The chemical problem at this site is how to cover a patch of leucine, isoleucine, valine and phenylalanine side chains while accommodating the charged and polar residues among them. The patch is mostly helical, with some strand, and belongs to a bacterial addiction module toxin of the RelE/StbE family. The binder was a nanobody (VHH).

Target sequence: MLEIELKKKFTKDLKKYILNQKIELEVFDLVVENLRNQIPLDKRFKDHALSGTYKGCRECHIKPDVLLVYRVKDNVLTLVRLGSHSELF

Starting nanobody: EVQLVESGGGLVKPGGSLRLSCAASGFAVSLFNLAWFRQAPGKEREFVSAILASGRTEYADSVKGRFTISRDNAKNSLYLQMNSLRAEDTAVYYCAARFIYGGFVIVDYWGQGTLVTVSS

Co-folded model of the target and the binder:
């Protein structure tokens, strides 16, 4: 099971989504649990690698317009950002 | 705007009962770990009871069997039923709400407090 790290910007992103009730926490927890255990995500989450500014990171879709940007390195799962495509890119 | 507003405090004789309420606005209580803390004059704030987002309840040893925490998601409110009150229960009682993820506190809100005095 990977260690977990939260970037400061992710924490602010998550707070916003929780307060506005825009996140399905059960789905979010399922995705993160699978990532921590290095279990392949279901195809519906559209998990893929990023390039350019986010080189070394991946993104997946908690729901169609709620993206989780994350990185796995050195036995650590780092949660980088949470938001819509327009907010993150 | 996030607010937690406590009410229901007052003066009560030893052995009596009070029910504290905490009305939340600006967030849904069902997503949060909710808690009561208390602070007696000249002492540090101490944990009293919590109800987790999962519904699991926790109690400090000093209040087990006498206090019952509950929440009403439809009214967006947290409650503390306090029975068999003792002089040492005298304190300002605070409502708190926390969202924790991955071992980290993401959100931490506190109310203004309500005074409970247990005296003959």

All structures and binding effects here were computed, not measured. Numbering runs sequentially along each chain and follows no antibody scheme. Each step edited the current lead, initially the starting nanobody, and was compared with it.

## Step 1: Y101R

Tyr101, in the binder's CDR3, lay against the target's Leu6, Leu14, Phe28 and Val32. With arginine there, predicted affinity fell. The variant could not be placed reliably, but a likely cause was the cost of bringing a charge among nonpolar residues.

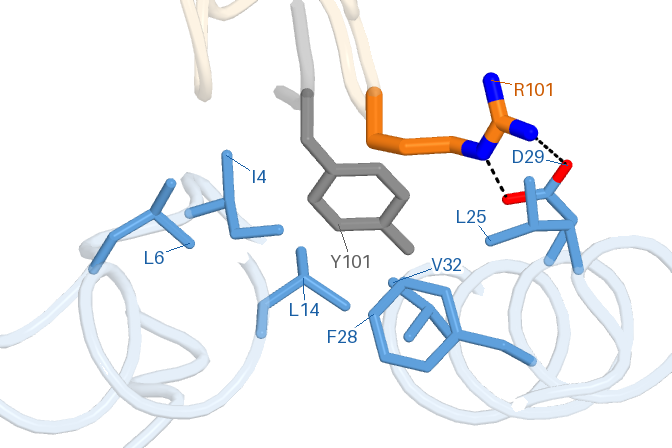
Y101R near target Leu6, Leu14, Phe28 and Val32, with the old side chain gray, the new one orange and target residues blue. Here and below, any dashes link polar atoms that lie close in one sampled model; only those that persist from model to model count as bonds in the text.

## Step 2: F99S

Serine replaced CDR3's Phe99, which rested on target Ile18 and Leu25. The predicted effect was strongly negative. No dependable binding geometry emerged, plausibly because a small polar side chain left those aliphatic residues uncovered.

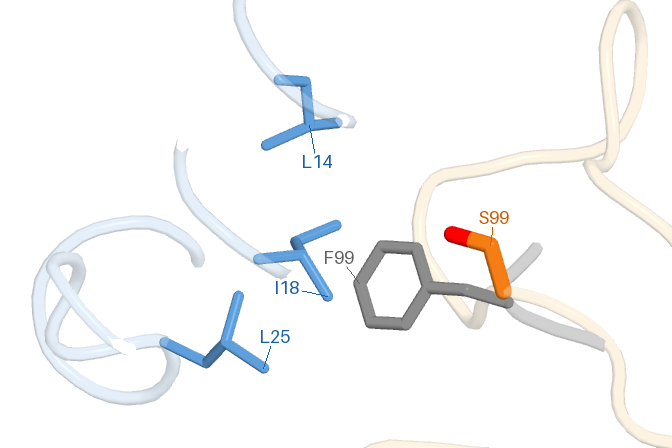
F99S laid onto the earlier design's pose, with target Leu14, Ile18 and Leu25.

## Step 3: V107W

Val107 of CDR3 contacted the target's Lys15 and was changed to tryptophan. This variant was expected to be a weaker binder. Its contacts were uncertain, though the indole may have been too bulky for the space.

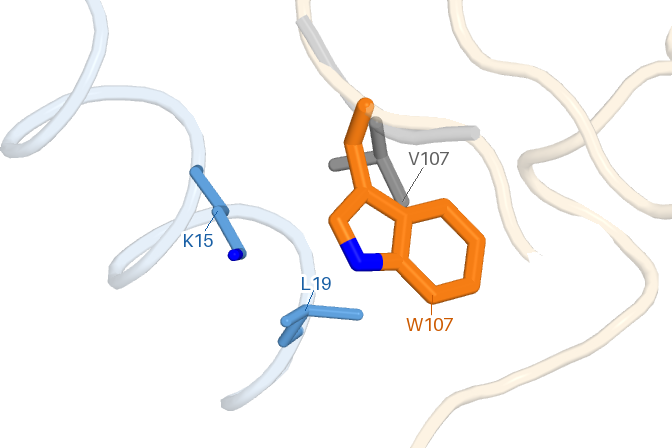
V107W beside target Lys15 and Leu19.

## Step 4: V107Q

The same valine next to target Lys15 became glutamine. The edit was predicted to be harmful, and the complex was poorly defined. Glutamine is flexible and polar, but it reaches farther than valine and perhaps did not fit either.

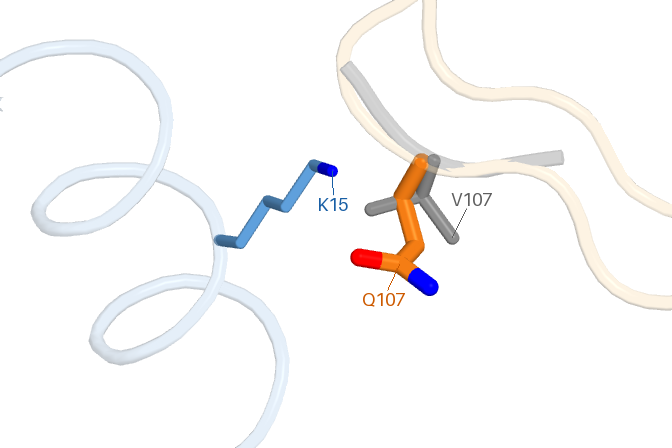
V107Q with target Lys15.

## Step 5: G26V

In CDR1, Gly26 only grazed target Leu19. Changing it to valine left predicted affinity about the same, so glycine stayed.

Val26 had no consistent target contact, and the binder shifted. Its Leu31 reached target Glu26 and its Val107 reached Ile18, while its Phe32 lost Ile18 and its Tyr101 lost Leu14. These gains and losses may have cancelled.

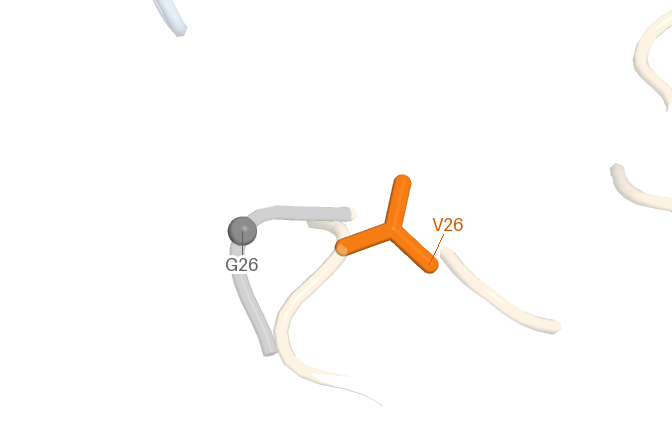
G26V with the old binder laid onto the new pose and no target residue near enough to draw.

## Step 6: A28L

Leucine replaced Ala28, a CDR1 residue just within reach of target Gln21. The predicted effect was neutral, and the edit was not kept. Leu28 did settle against Gln21, but touching a polar loop residue probably buried little useful surface.

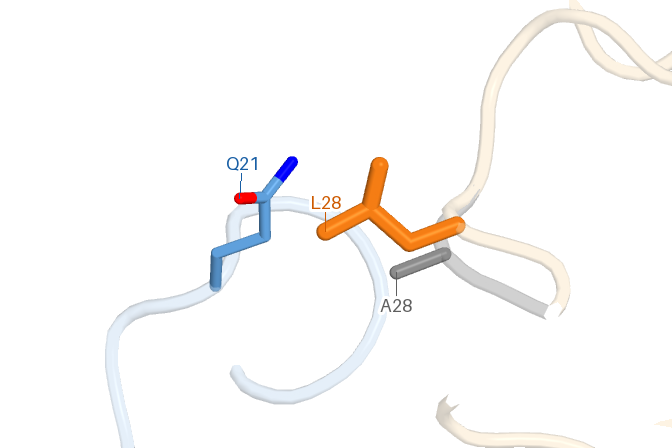
A28L next to target Gln21.

## Step 7: F99V

The binder's Phe99, on target Ile18 and Leu25, was changed to valine. Predicted affinity dropped, and the new arrangement was unclear. Alongside the larger loss with serine, this suggested that nonpolar character helped but that the ring's size or shape mattered too.

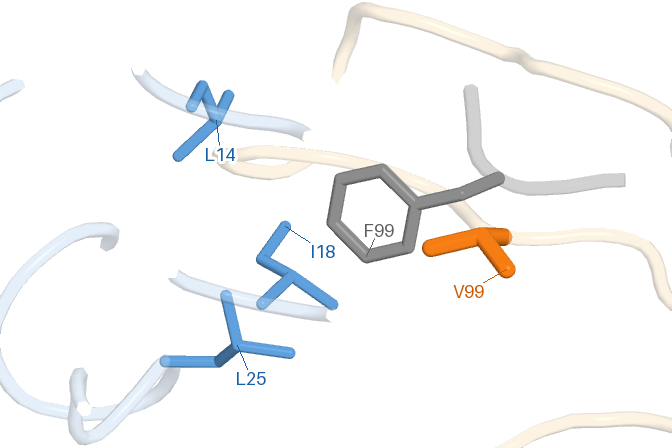
F99V with target Leu14, Ile18 and Leu25.

## Step 8: V107Y

Tyrosine took the place of binder Val107, against target Lys15. The predicted effect was negative. There was no trustworthy structure to inspect, but as with tryptophan, a ring may have crowded the neighbouring helix.

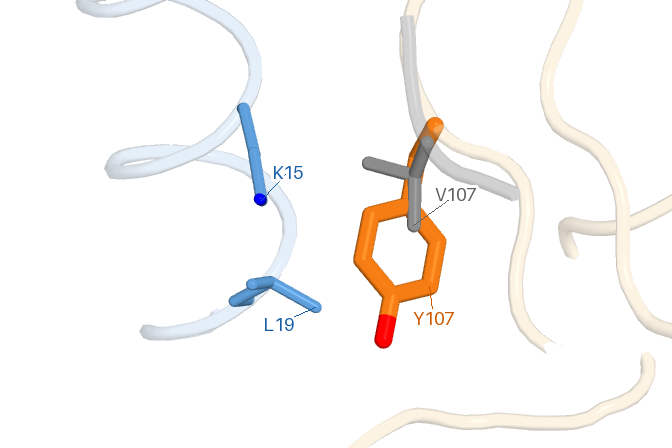
V107Y near target Lys15 and Leu19.

## Step 9: V107K

Binder Val107, still in contact with target Lys15, was swapped for lysine. A weaker binder was predicted, with no settled placement. Repulsion between the lysines was possible, although excess size would also explain the uncharged replacements.

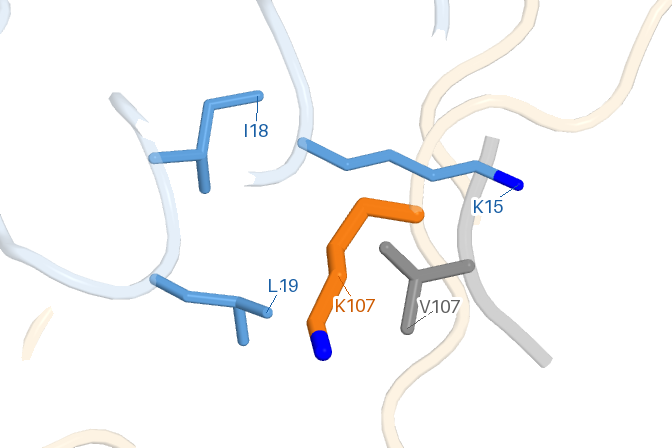
V107K with target Lys15, Ile18 and Leu19.

## Step 10: I106L

CDR3's Ile106 sat against target Thr11, Leu14 and Lys15 and was replaced by its isomer, leucine. This was predicted to be harmful. The new contacts could not be assigned. Since size and hydrophobicity hardly changed, the position of the branch probably mattered.

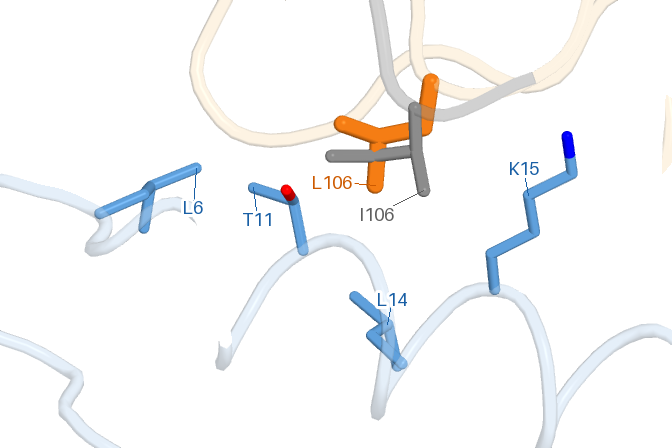
I106L among target Leu6, Thr11, Leu14 and Lys15.

## Step 11: L31V

Leu31 in CDR1, which touched target Leu25, was shortened to valine. The edit was predicted to be harmless but offered no gain, so the starting nanobody remained the current lead. Val31 still met Leu25, suggesting that this contact did not need leucine's full length.

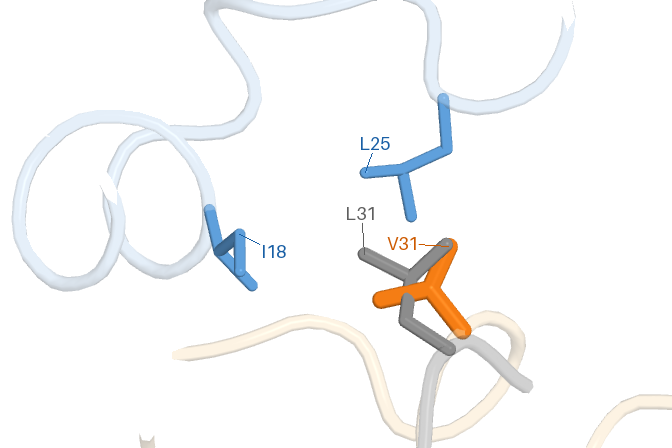
L31V beside target Ile18 and Leu25.

## Step 12: G102F

Gly102 in CDR3 made only a glancing contact with target Ile4 and was changed to phenylalanine. Predicted affinity rose, and this variant became the current lead.

The ring lay against target Ile4, Val32 and Arg36. Next door, binder Tyr101 lost Val32 and gained a hydrogen bond to target Asp29. The benefit probably came from covering surface that glycine had left open. Even arginine can partner a ring, through its methylene groups or flat guanidinium.

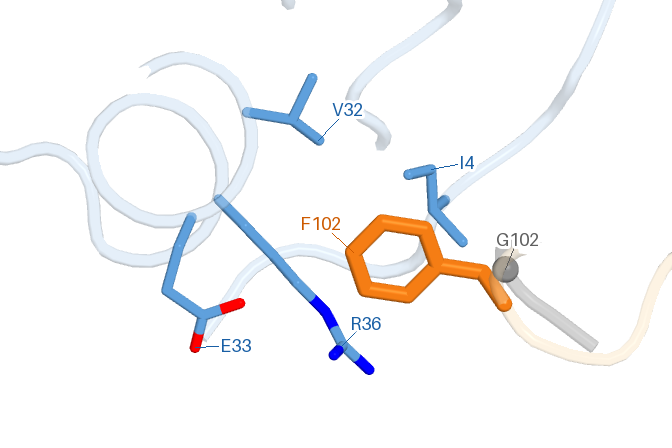
G102F with target Ile4, Val32, Glu33 and Arg36.

## Step 13: Y101S

Binder Tyr101 now touched target Leu14 and Phe28 and hydrogen-bonded to Asp29. With serine in its place, the design was expected to be a much weaker binder. It had no convincing docked position. Serine kept a hydroxyl, but removing the ring presumably left a hydrophobic hollow empty.

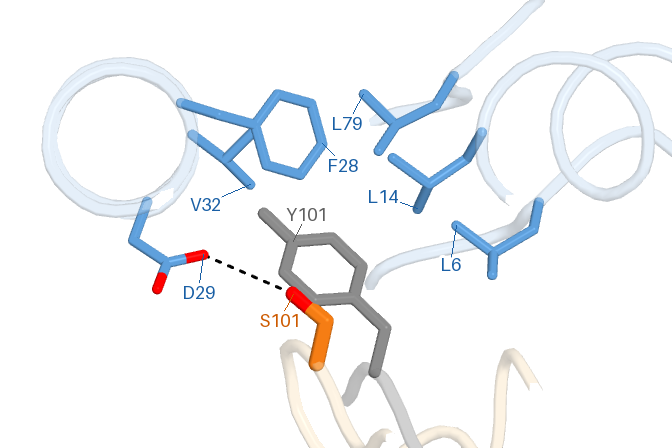
Y101S near target Leu14, Phe28, Asp29 and Val32.

## Step 14: Y101F

This edit removed only the hydroxyl of binder Tyr101, whose target partners were Leu14, Phe28 and, by hydrogen bond, Asp29. The predicted effect was positive, and Y101F joined G102F in the current lead.

Phe101 contacted target Phe10, Leu14, Phe28, Val32 and Leu79. The binder's Phe102 also picked up Asp29, and its Phe104 picked up Ile4. Without a hydroxyl to satisfy, the ring apparently seated better among the nonpolar residues, outweighing the lost hydrogen bond.

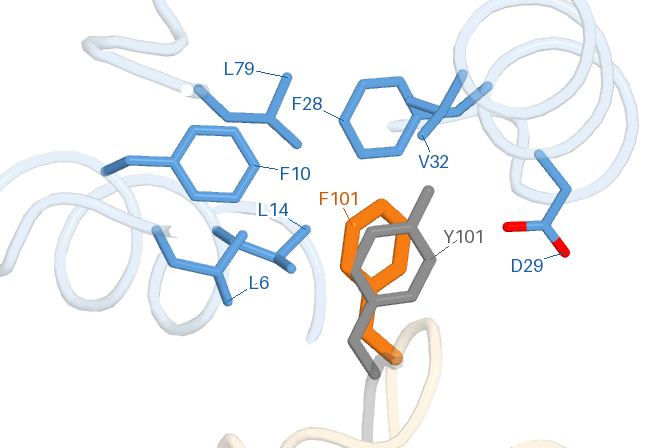
Y101F among target Phe10, Leu14, Phe28, Asp29, Val32 and Leu79.

## Step 15: V107A

Alanine replaced binder Val107, which leaned on target Lys15. The edit was predicted to be helpful and was carried forward into the current lead.

Ala107 scarcely reached Lys15, so added contact did not explain the gain. Every larger replacement had fared worse than valine, albeit in the starting design. A small residue may have let the loop sit more comfortably against the helix.

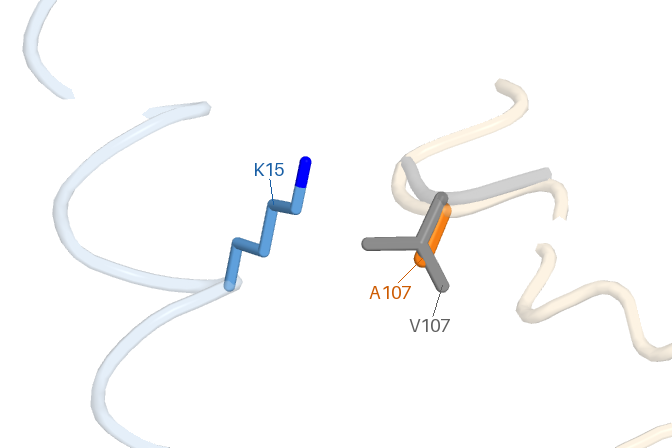
V107A next to target Lys15.

## Step 16: F101H

In the current lead, binder Phe101 was surrounded by target Leu6, Phe10, Leu14, Phe28, Val32 and Leu79. On changing it to histidine, predicted affinity fell sharply.

His101 kept only Phe28 and formed a hydrogen bond to target Asp29. Binder Phe102 gained Phe28 but lost Asp29, Glu33 and Arg36. The polar ring seemed to have traded broad hydrophobic burial for a hydrogen bond that could not repay it.

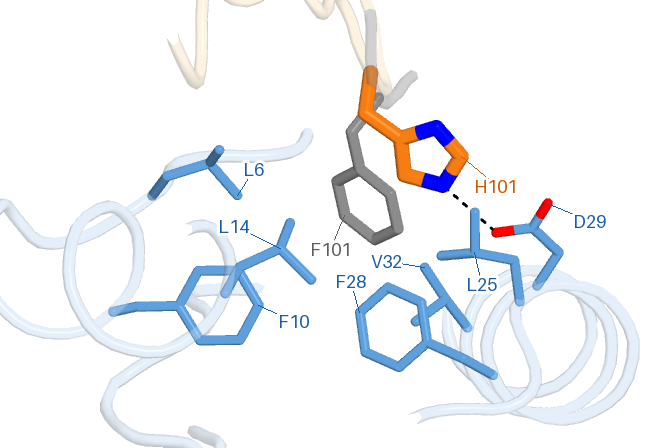
F101H with target Leu6, Phe10, Leu14, Phe28, Asp29 and Val32.

## Step 17: F32M

Phe32 of CDR1, resting on target Ile18, became methionine. The variant was expected to be a weaker binder. Met32 merely brushed target Ile18 and Leu19, so a flexible chain was probably a poor substitute for the broad, rigid ring.

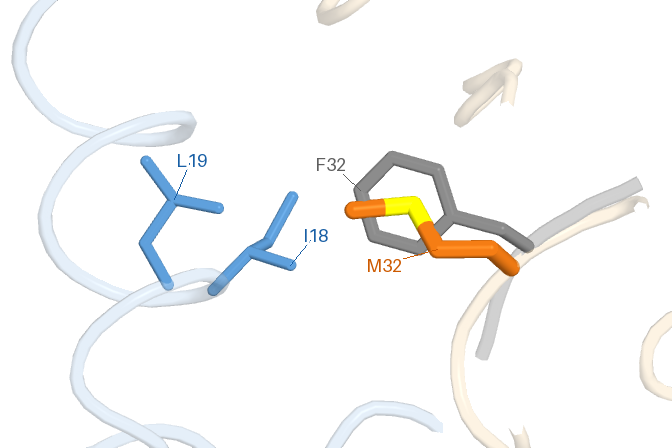
F32M beside target Ile18 and Leu19.

## Step 18: F101I

Isoleucine replaced binder Phe101 in the pocket of target Leu6, Phe10, Leu14, Phe28, Val32 and Leu79. The predicted effect was negative.

Ile101 retained just Phe28, while binder Phe102 gained Phe28 and lost Glu33 and Arg36. Hydrophobicity alone appeared insufficient, since the shorter, branched side chain did not fill the pocket.

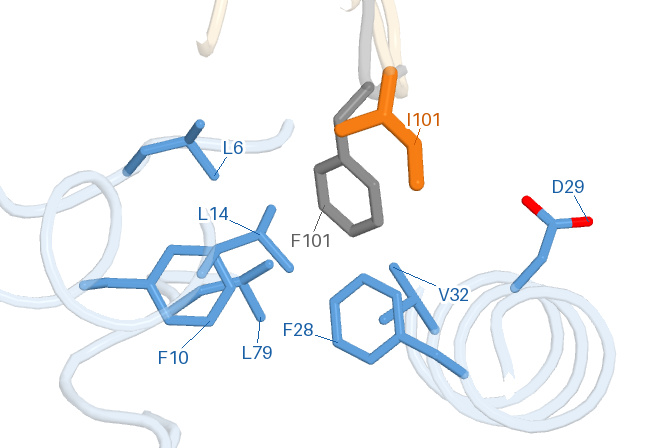
F101I among target Leu6, Phe10, Leu14, Phe28, Val32 and Leu79.

## Step 19: L31I

Binder Leu31, against target Leu25, was changed to isoleucine. Predicted affinity held about level, and leucine was retained. Ile31 kept the Leu25 contact, as valine had, pointing to a position tolerant of different aliphatic shapes.

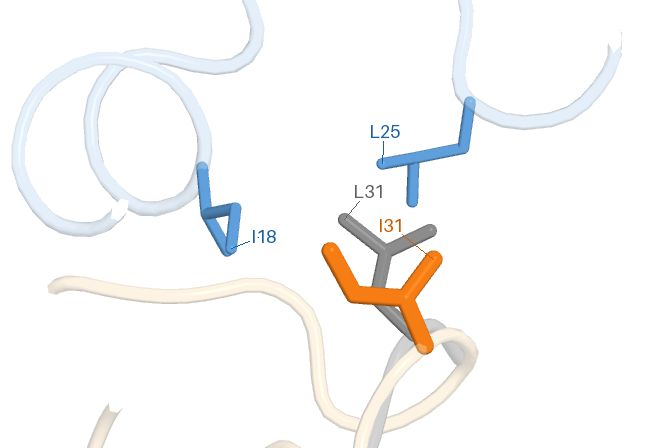
L31I with target Ile18 and Leu25.

## What this target wants

The best design carried Y101F, G102F and V107A. It had a confidently modelled interface and was expected to be a much stronger binder than the start.

Final nanobody: EVQLVESGGGLVKPGGSLRLSCAASGFAVSLFNLAWFRQAPGKEREFVSAILASGRTEYADSVKGRFTISRDNAKNSLYLQMNSLRAEDTAVYYCAARFIFFGFVIADYWGQGTLVTVSS

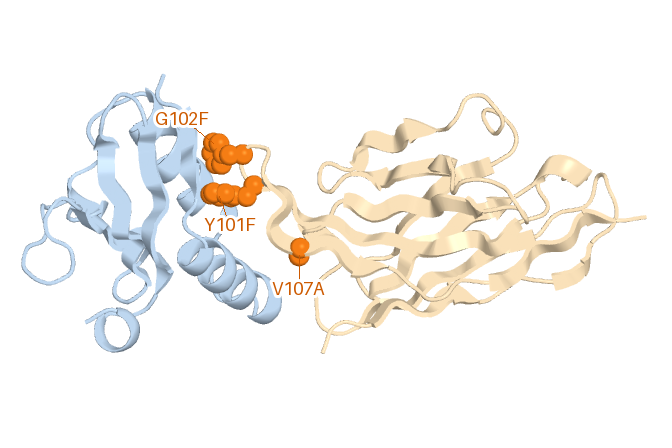
The whole final complex, with the target pale blue, the binder pale orange and side chains that differ from the start as orange spheres.

The predictions favored a hydrophobic interface carried by CDR3. At its centre, binder Phe101 filled the pocket around target Leu14 and Phe28. Binder Phe102 covered the surface from Ile4 to Arg36, Phe99 covered Ile18 and Leu25, and Ile106 fitted against Thr11, Leu14 and Lys15. Binder Phe104 and framework Val2 also made contact but were never varied.

In CDR1, phenylalanine was preferred to methionine at 32, whereas leucine, valine and isoleucine served about equally at 31. Extra bulk at 26 or 28 brought no predicted gain.

The predictions argued against charged, polar or smaller side chains at binder position 101, even when they offered a hydrogen bond to target Asp29. They also disfavored shrinking Phe99, moving the branch of Ile106 and enlarging residue 107. The preferred combination was phenylalanine at 99, 101 and 102, isoleucine at 106, and a side chain as small as alanine at 107.